Scientist: A tryptophan, large and flat, lies on one strand of this site. The target is a WYL domain-containing protein from Hyphomicrobiales: MEERFEGNWHVYPMEGALELHYTDQAGNPSRRWVIARELKVGPGKTLLGGIDMSDDGYRGFRADRIERIVDAETGRVIDRNIIDWLIKRAERQAKERKKAAKAA

The starting minibinder has 86 residues: NEEEEEEYFFKFSDDDEDAKRFRKMRDMFFLAVELQKQVRKNAKSPKAKKLLKILRKMIRFLQREFRDFVEEYMEKREEKKRKRKQ

Computed backbone of the complex, before any changes:
């Protein structure tokens, strides 16, 4: 519904309960559940923004550090083309919100 | 550098009533995803498929509750900051 710009970031609303198989900057792997709220696309990087259920906080995750996503709702596992999958998810959800708004 | 600037907007504290509510919702969420995982291991029966449908709705509900919680929590934090500055 509300793509927006925040400085150099193009911000897409994007939601879902996603398990991220994530490797941090130091190379440490982890698995964490994230309640995704947004996808931020900036120069040279993409961040998945949401609630980190492992750390009880809101943070951004570098999409290029995500090795695997598990979609809680469907059980689907995504382990290739993750950034493209995230963008397409945001676009699909925007279309769904647009259709819902017209029907209301 | 720049990649670290979005790591945290905020974290919940142990002493905050909002943090207690968040942790209760978090526990409900963890239970829901664990049950979903277990049901999916043997998801052949109509009862299993019905249960997965219920768990999907529960997860959707919790997602909305977490979104609302974050928005309310952030508004309260900003209001408290303004009052402390006078």
């Amino acid at each position: 519904m509300e793509e927006r710009f925040e400085g150099n970031w193009h911000v897409y609303p994007m939601e879902g309960a996603l398990e991220l198989h994530y490797t941090d900057q130091a190379g440490n792997p982890s698995r964490r559940w994230v309640i995704a709220r947004e996808l931020k696309v900036g120069p040279g990087k993409t961040l998945l923004g949401g609630i980190d259920m492992s750390d009880d906080g809101y943070r951004g995750f570098r999409a290029d550090r995500i090795e695997r996503i598990v979609d809680a709702e469907t059980g689907r596992v995504i382990d290739r083309n993750i950034i493209d999958w995230l963008i397409k998810r945001a676009e699909r959800q925007a279309k769904e919100r647009k259709k819902a708004a017209k029907a209301a | 550098n720049e990649e670290e600037e979005e790591e945290y907007f905020f974290k919940f504290s142990d002493d905050d009533e909002d943090a207690k509510r968040f942790r209760k919702m978090r526990d409900m969420f963890f239970l829901a995803v664990e049950l979903q995982k277990q049901v999916r291991k043997n998801a052949k029966s109509p009862k299993a498929k019905k249960l997965l449908k219920i768990l999907r709705k529960m997860i959707r509900f919790l997602q909305r509750e977490f979104r609302d919680f974050v928005e309310e929590y952030m508004e309260k934090r900003e209001e408290k900051k303004r009052k402390r500055k006078q």

How do they meet?

Colleague: The binder's second helix covers that tryptophan, W33, and the target's M53. Its third helix runs past target E73, I35 and R37, and its short strand pairs with the backbone of target Y58. These structures and all changes in binding are computed predictions, not observations.

Scientist: Each trial mutates the working design, meaning the best binder so far. Does E3M retain, exceed or fall short of the starting binding?

Colleague: It is predicted to retain it. In the binder's first helix, E3 forms salt bridges with target R62 and R65, whereas methionine only grazes target L47. Those bridges seem dispensable. The mutation is not kept.

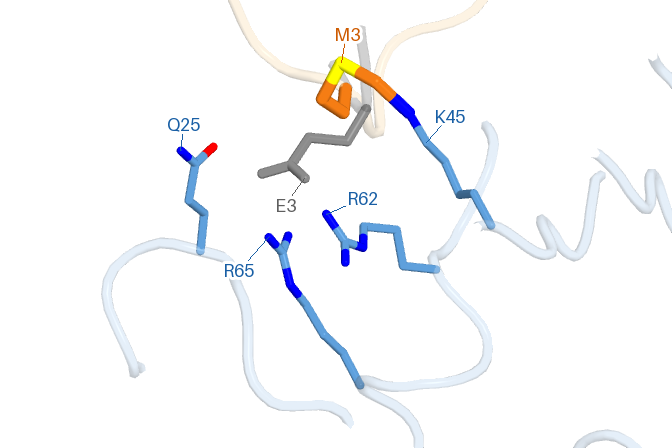
E3M near target K45, R62 and R65, with the old side chain gray, the new one orange and target residues blue. Each close-up shows one of several predicted models, with close polar atoms joined by dashes; a bond that most other predictions lack is treated as absent in the text.

Scientist: Is Y8E expected to increase affinity?

Colleague: No change is expected. On the binder's strand, Y8 hydrogen-bonds to target D55 and rests against target R59. Glutamate makes only faint contact, though its charge may suit that arginine enough to compensate. Tyrosine stays.

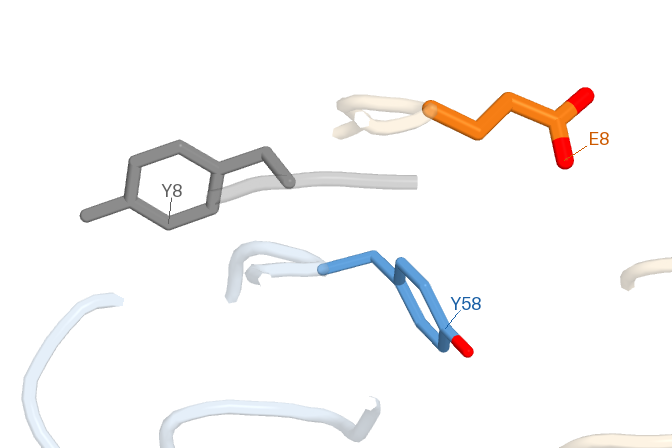
Y8E beside target Y58, with the old binder laid onto the new pose.

Scientist: What would F10Y, R26H and F66L together do to complex formation?

Colleague: It is predicted to be strongly disfavoured. Originally, the strand's F10 pairs with target Y58, the second helix's R26 bridges to target D56, and the third helix's F66 covers target I35, I51 and M53. The variant cannot be placed reliably. Losing a charge and shrinking a hydrophobic side chain could both hurt, but no single mutation can be blamed.

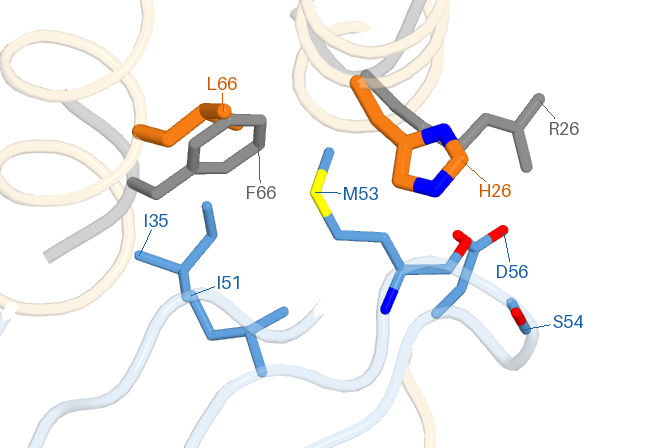
F66L and R26H with target I35, I51, M53 and D56.

Scientist: Could V70Y cost the binder some of its grip?

Colleague: No, the modelled grip tightens. Valine in the third helix touches target R37, I51 and Y58, while tyrosine concentrates on Y58. Binder Y8 also settles against target K40, L47 and Y58, giving up its hydrogen bond. Gathering aromatic rings around target Y58 may explain the gain. V70Y enters the working design.

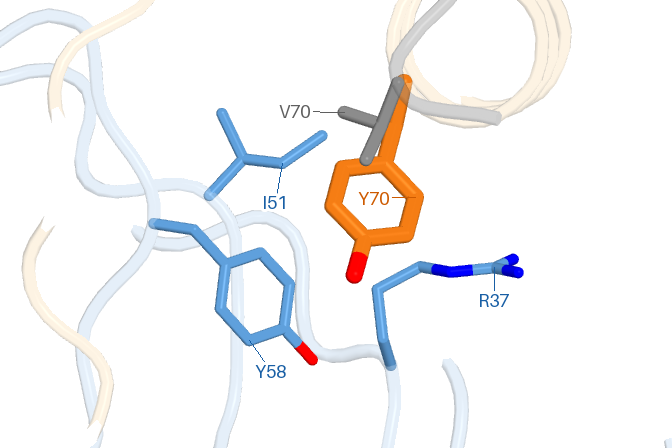
V70Y with target R37, I51 and Y58.

Scientist: Does Y8L match, exceed or fall short of that design's binding?

Colleague: It is predicted to fall short. The binder's tyrosine now spans target K40, L47, Y58, R59 and G60, whereas leucine reaches only G57 and R59. A branched side chain may fit this surface less well than a flat ring.

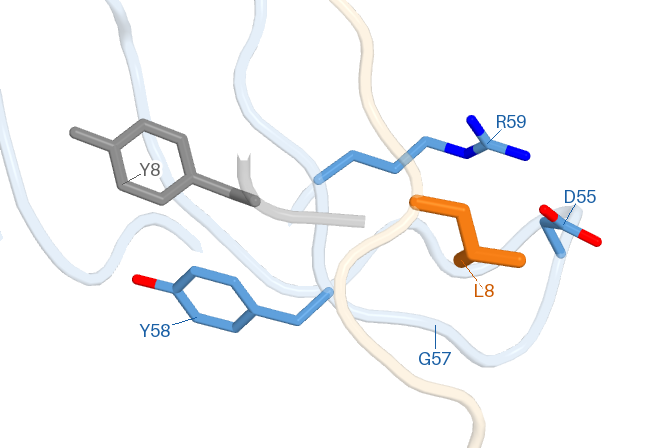
Y8L near target G57, Y58 and R59, with the old binder laid onto the new pose.

Scientist: Should we expect higher affinity from R40M?

Colleague: No, a decrease is expected. From the second helix, R40 hydrogen-bonds to the backbone of target A72 and E73 and leans on G75 in the same loop. Methionine cannot donate those bonds and finds no lasting contact, which probably leaves the loop less well held.

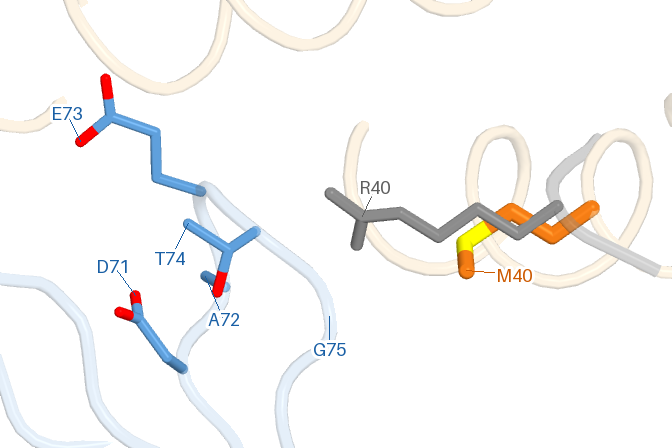
R40M beside target A72, E73, T74 and G75.

Scientist: What is the prediction for complex formation with R56A, Q63F and R67T?

Colleague: It is predicted to be disfavoured. All three sit in the third helix. Phenylalanine adds contact with target E15 and G16 but sacrifices glutamine's hydrogen bond to the backbone of target A17. Alanine and threonine scarcely reach target E73 and R37, where the arginines rest. The added bulk apparently cannot repay these losses, though the effects are not separable.

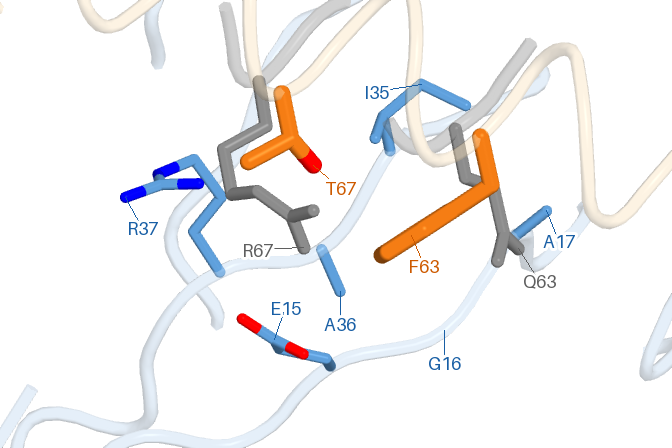
Q63F and R67T with target E15, G16, A17, I35 and R37.

Scientist: Might E4K, R40Q and F66Y weaken the binder's hold?

Colleague: Yes, the predicted hold loosens. In the first helix, E4K trades a salt bridge with target K45 for a backbone hydrogen bond. The shorter Q40 bonds to the backbone of target T74 instead of A72 and E73. Binder Y66 keeps its hydrophobic contacts and adds a hydrogen bond to target D56. The pose also shifts and binder Y8 loses packing, so the cause may be distributed.

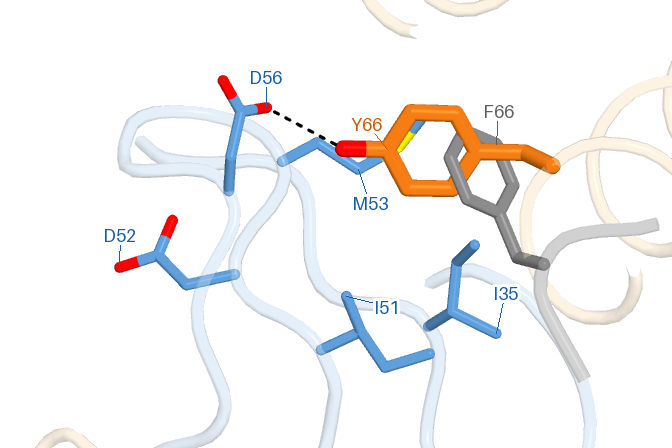
F66Y with target I35, M53 and D56.

Scientist: With Y70 in the binder, does Y8E retain, exceed or fall short of the working design's binding?

Colleague: It is predicted to retain it. Glutamate abandons the ring's broad packing and merely brushes target Y58, while binder F9 gains contact with target G57. The ring therefore seems optional, and the contacts do not explain why glutamate fares better than leucine. The working design keeps Y8.

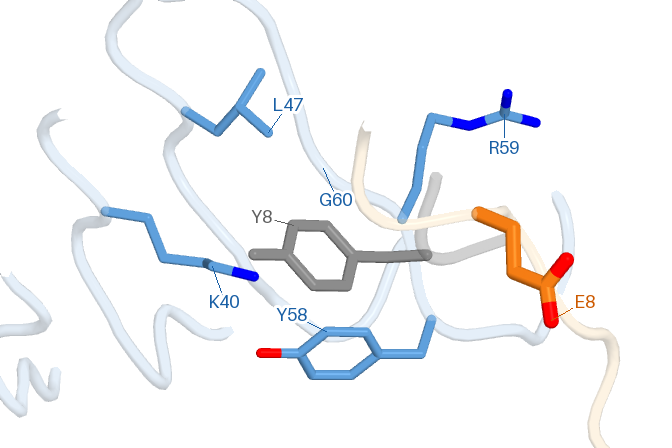
Y8E with target K40, L47, Y58, R59 and G60.

Scientist: Is combining E7G, Y8E and R67E expected to raise affinity?

Colleague: No, lower affinity is expected. All three new residues touch the target only lightly, and binder R67's packing against target R37 fades despite the now complementary charge. Since Y8E alone is tolerated, the cost may come from that loss, from glycine loosening the loop before the strand, or from the combination.

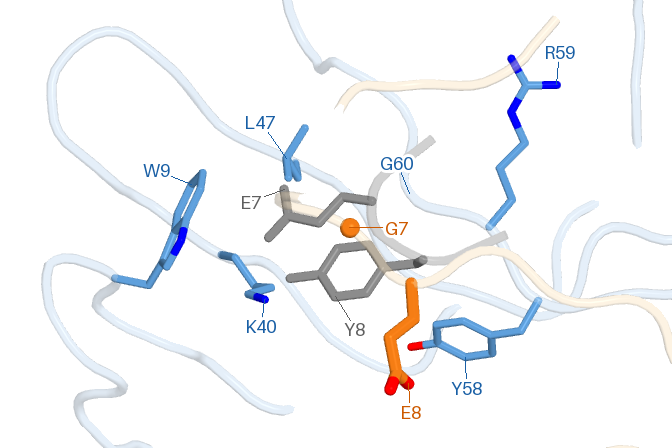
Y8E and E7G with target L47, Y58, R59 and G60.

Scientist: How would R26S affect complex formation?

Colleague: The prediction is that it is disfavoured. Binder R26 lays its long side chain against target M53 and forms a salt bridge with target D56. Serine is short and neutral, leaving just a slight touch on that methionine. Reach and positive charge probably both matter here.

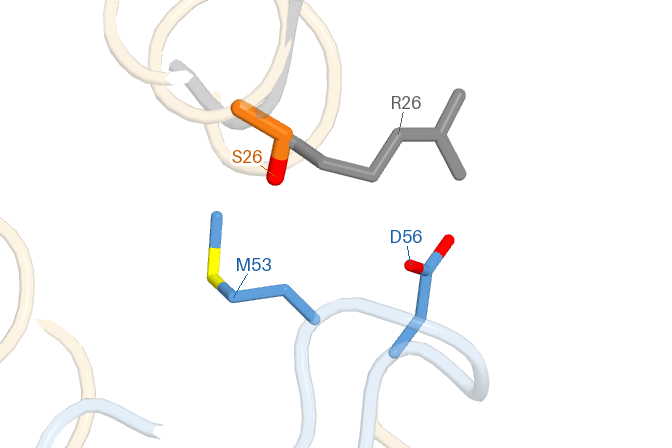
R26S with target M53 and D56.

Scientist: Could F10V, R26K and I59R cost some grip?

Colleague: No, the computed grip tightens. Binder V10 preserves the backbone pairing with target Y58, which needs no ring. Binder K26 keeps the bridge to target D56 and adds a hydrogen bond to the backbone of target M53. In the third helix, I59R turns marginal contact into packing on target A72 and a salt bridge with target E73. The new polar contacts plausibly help, but none is isolated. All three mutations are carried forward.

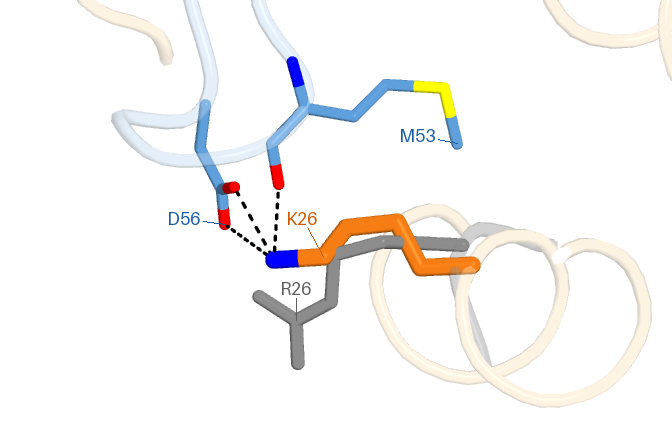
R26K with target M53 and D56.

Scientist: Does a variant with E6D, E7G and F12P equal, exceed or fall short of this working design?

Colleague: Its predicted binding falls short. Binder positions 6 and 7 have little target contact before or after. F12, in the loop following the strand, lies against target I51, D56 and G57 and pairs with that aspartate's backbone. Proline has neither an aromatic ring nor an amide hydrogen and hardly meets target D56, making it the likeliest cause, though not a proven one.

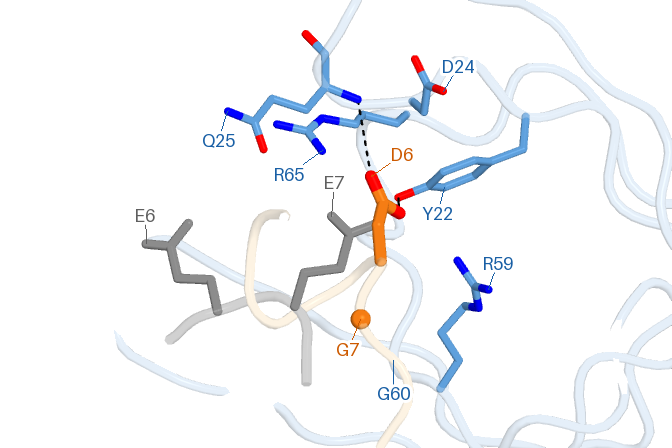
E6D and E7G near target Y22, R59 and G60, with the old binder laid onto the new pose.

Scientist: Are E7Y, F22Y and F29M expected to improve affinity?

Colleague: No, a large decrease is expected. Binder Y7 gains contact with target L47, and binder Y22 keeps phenylalanine's contacts with target I51 and D56. Further along the second helix, F29 spans target A17, W33, I35 and M53, but methionine misses the first two. Losing a ring against the tryptophan is a plausible reason, although the other mutations and shifts elsewhere may contribute.

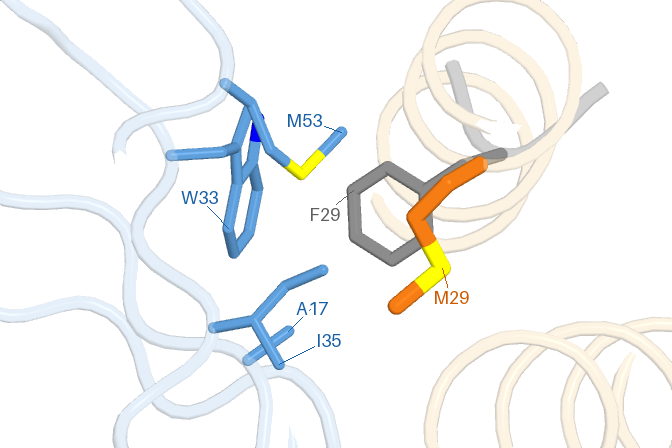
F29M with target A17, W33, I35 and M53.

Scientist: What does K81R do to complex formation?

Colleague: It is predicted to leave it unaffected. This position lies far along the third helix, where neither side chain steadily engages the target, and the charge is conserved. Lysine stays.

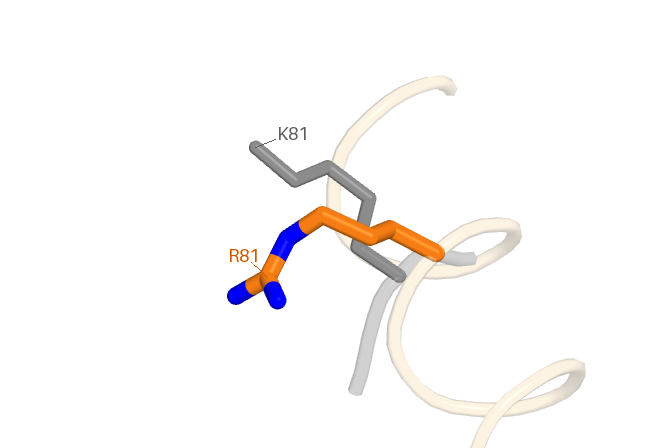
K81R, with no target residue close enough to be drawn.

Scientist: Could E3F, F22M and R60K loosen the grip?

Colleague: No, the modelled grip stays about as before. Binder F3 gains packing against target K45 and a backbone hydrogen bond to target R62. Meanwhile, binder M22 lets go of target I51 and D56, and K60 in the third helix loses arginine's bridge to target E73. Gains and losses may cancel, or each may be minor. None is adopted.

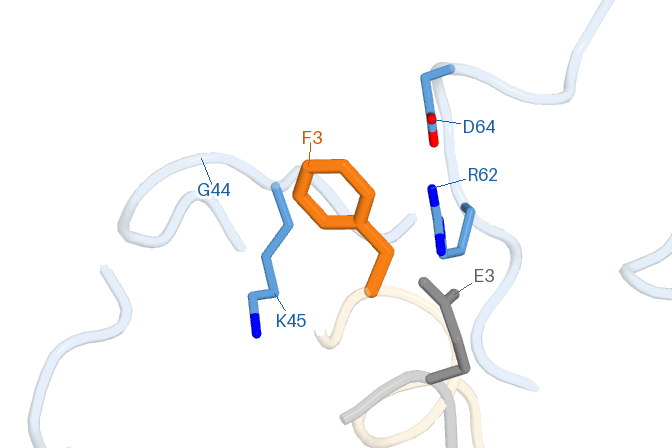
E3F near target K45 and R62, with the old binder laid onto the new pose.

Scientist: Does E5D retain, exceed or fall short of the working design's binding?

Colleague: It is predicted to retain it. This glutamate in the first helix has no stable partner on the target, and aspartate only skims target Y22 and the stretch from R59 to R62. Such light contact apparently adds little, so glutamate remains.

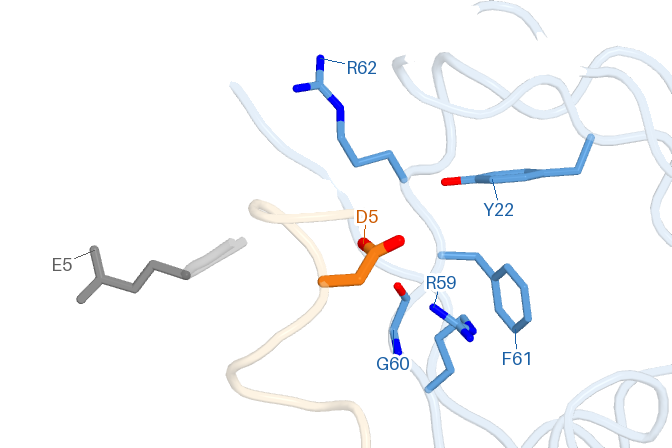
E5D near target Y22, R59, G60, F61 and R62, with the old binder laid onto the new pose.

Scientist: Which design comes out best overall?

Colleague: The one carrying F10V, R26K, I59R and V70Y. It is predicted to bind far better than the start, with a confidently modelled interface. Its sequence is: NEEEEEEYFVKFSDDDEDAKRFRKMKDMFFLAVELQKQVRKNAKSPKAKKLLKILRKMRRFLQREFRDFYEEYMEKREEKKRKRKQ

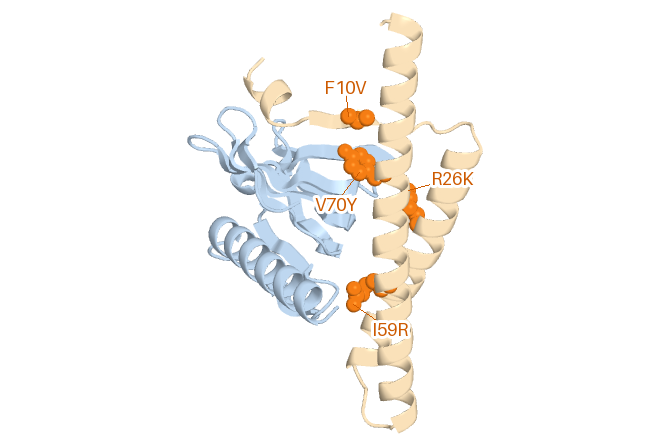
The whole final complex, with the target pale blue, the binder pale orange and side chains that differ from the start as orange spheres.

Scientist: What does this target want from a binder?

Colleague: The predictions favour a hydrophobic centre rich in rings. Binder F29, F30, V33 and F66 cover the patch formed by target W33, I35 and M53, while binder Y70 meets target Y58. Alongside, binder V10 and F12 pair with the target's backbone. Of these, only Y70 is supported by a single mutation; the rest are inferred from contacts or combined changes.

Around that centre, they favour long, positive side chains: lysine or arginine at binder position 26 for target D56, arginine at 40 for the backbone of target A72 and E73, and probably arginine at binder position 59 for that glutamate's charge.

They argue against serine at binder position 26, methionine at 40 and leucine at 8, and more tentatively against proline at 12 or removing the rings at 29 and 66. Binder positions 3, 5 and 81 tolerate the mutations tried, with no predicted gain.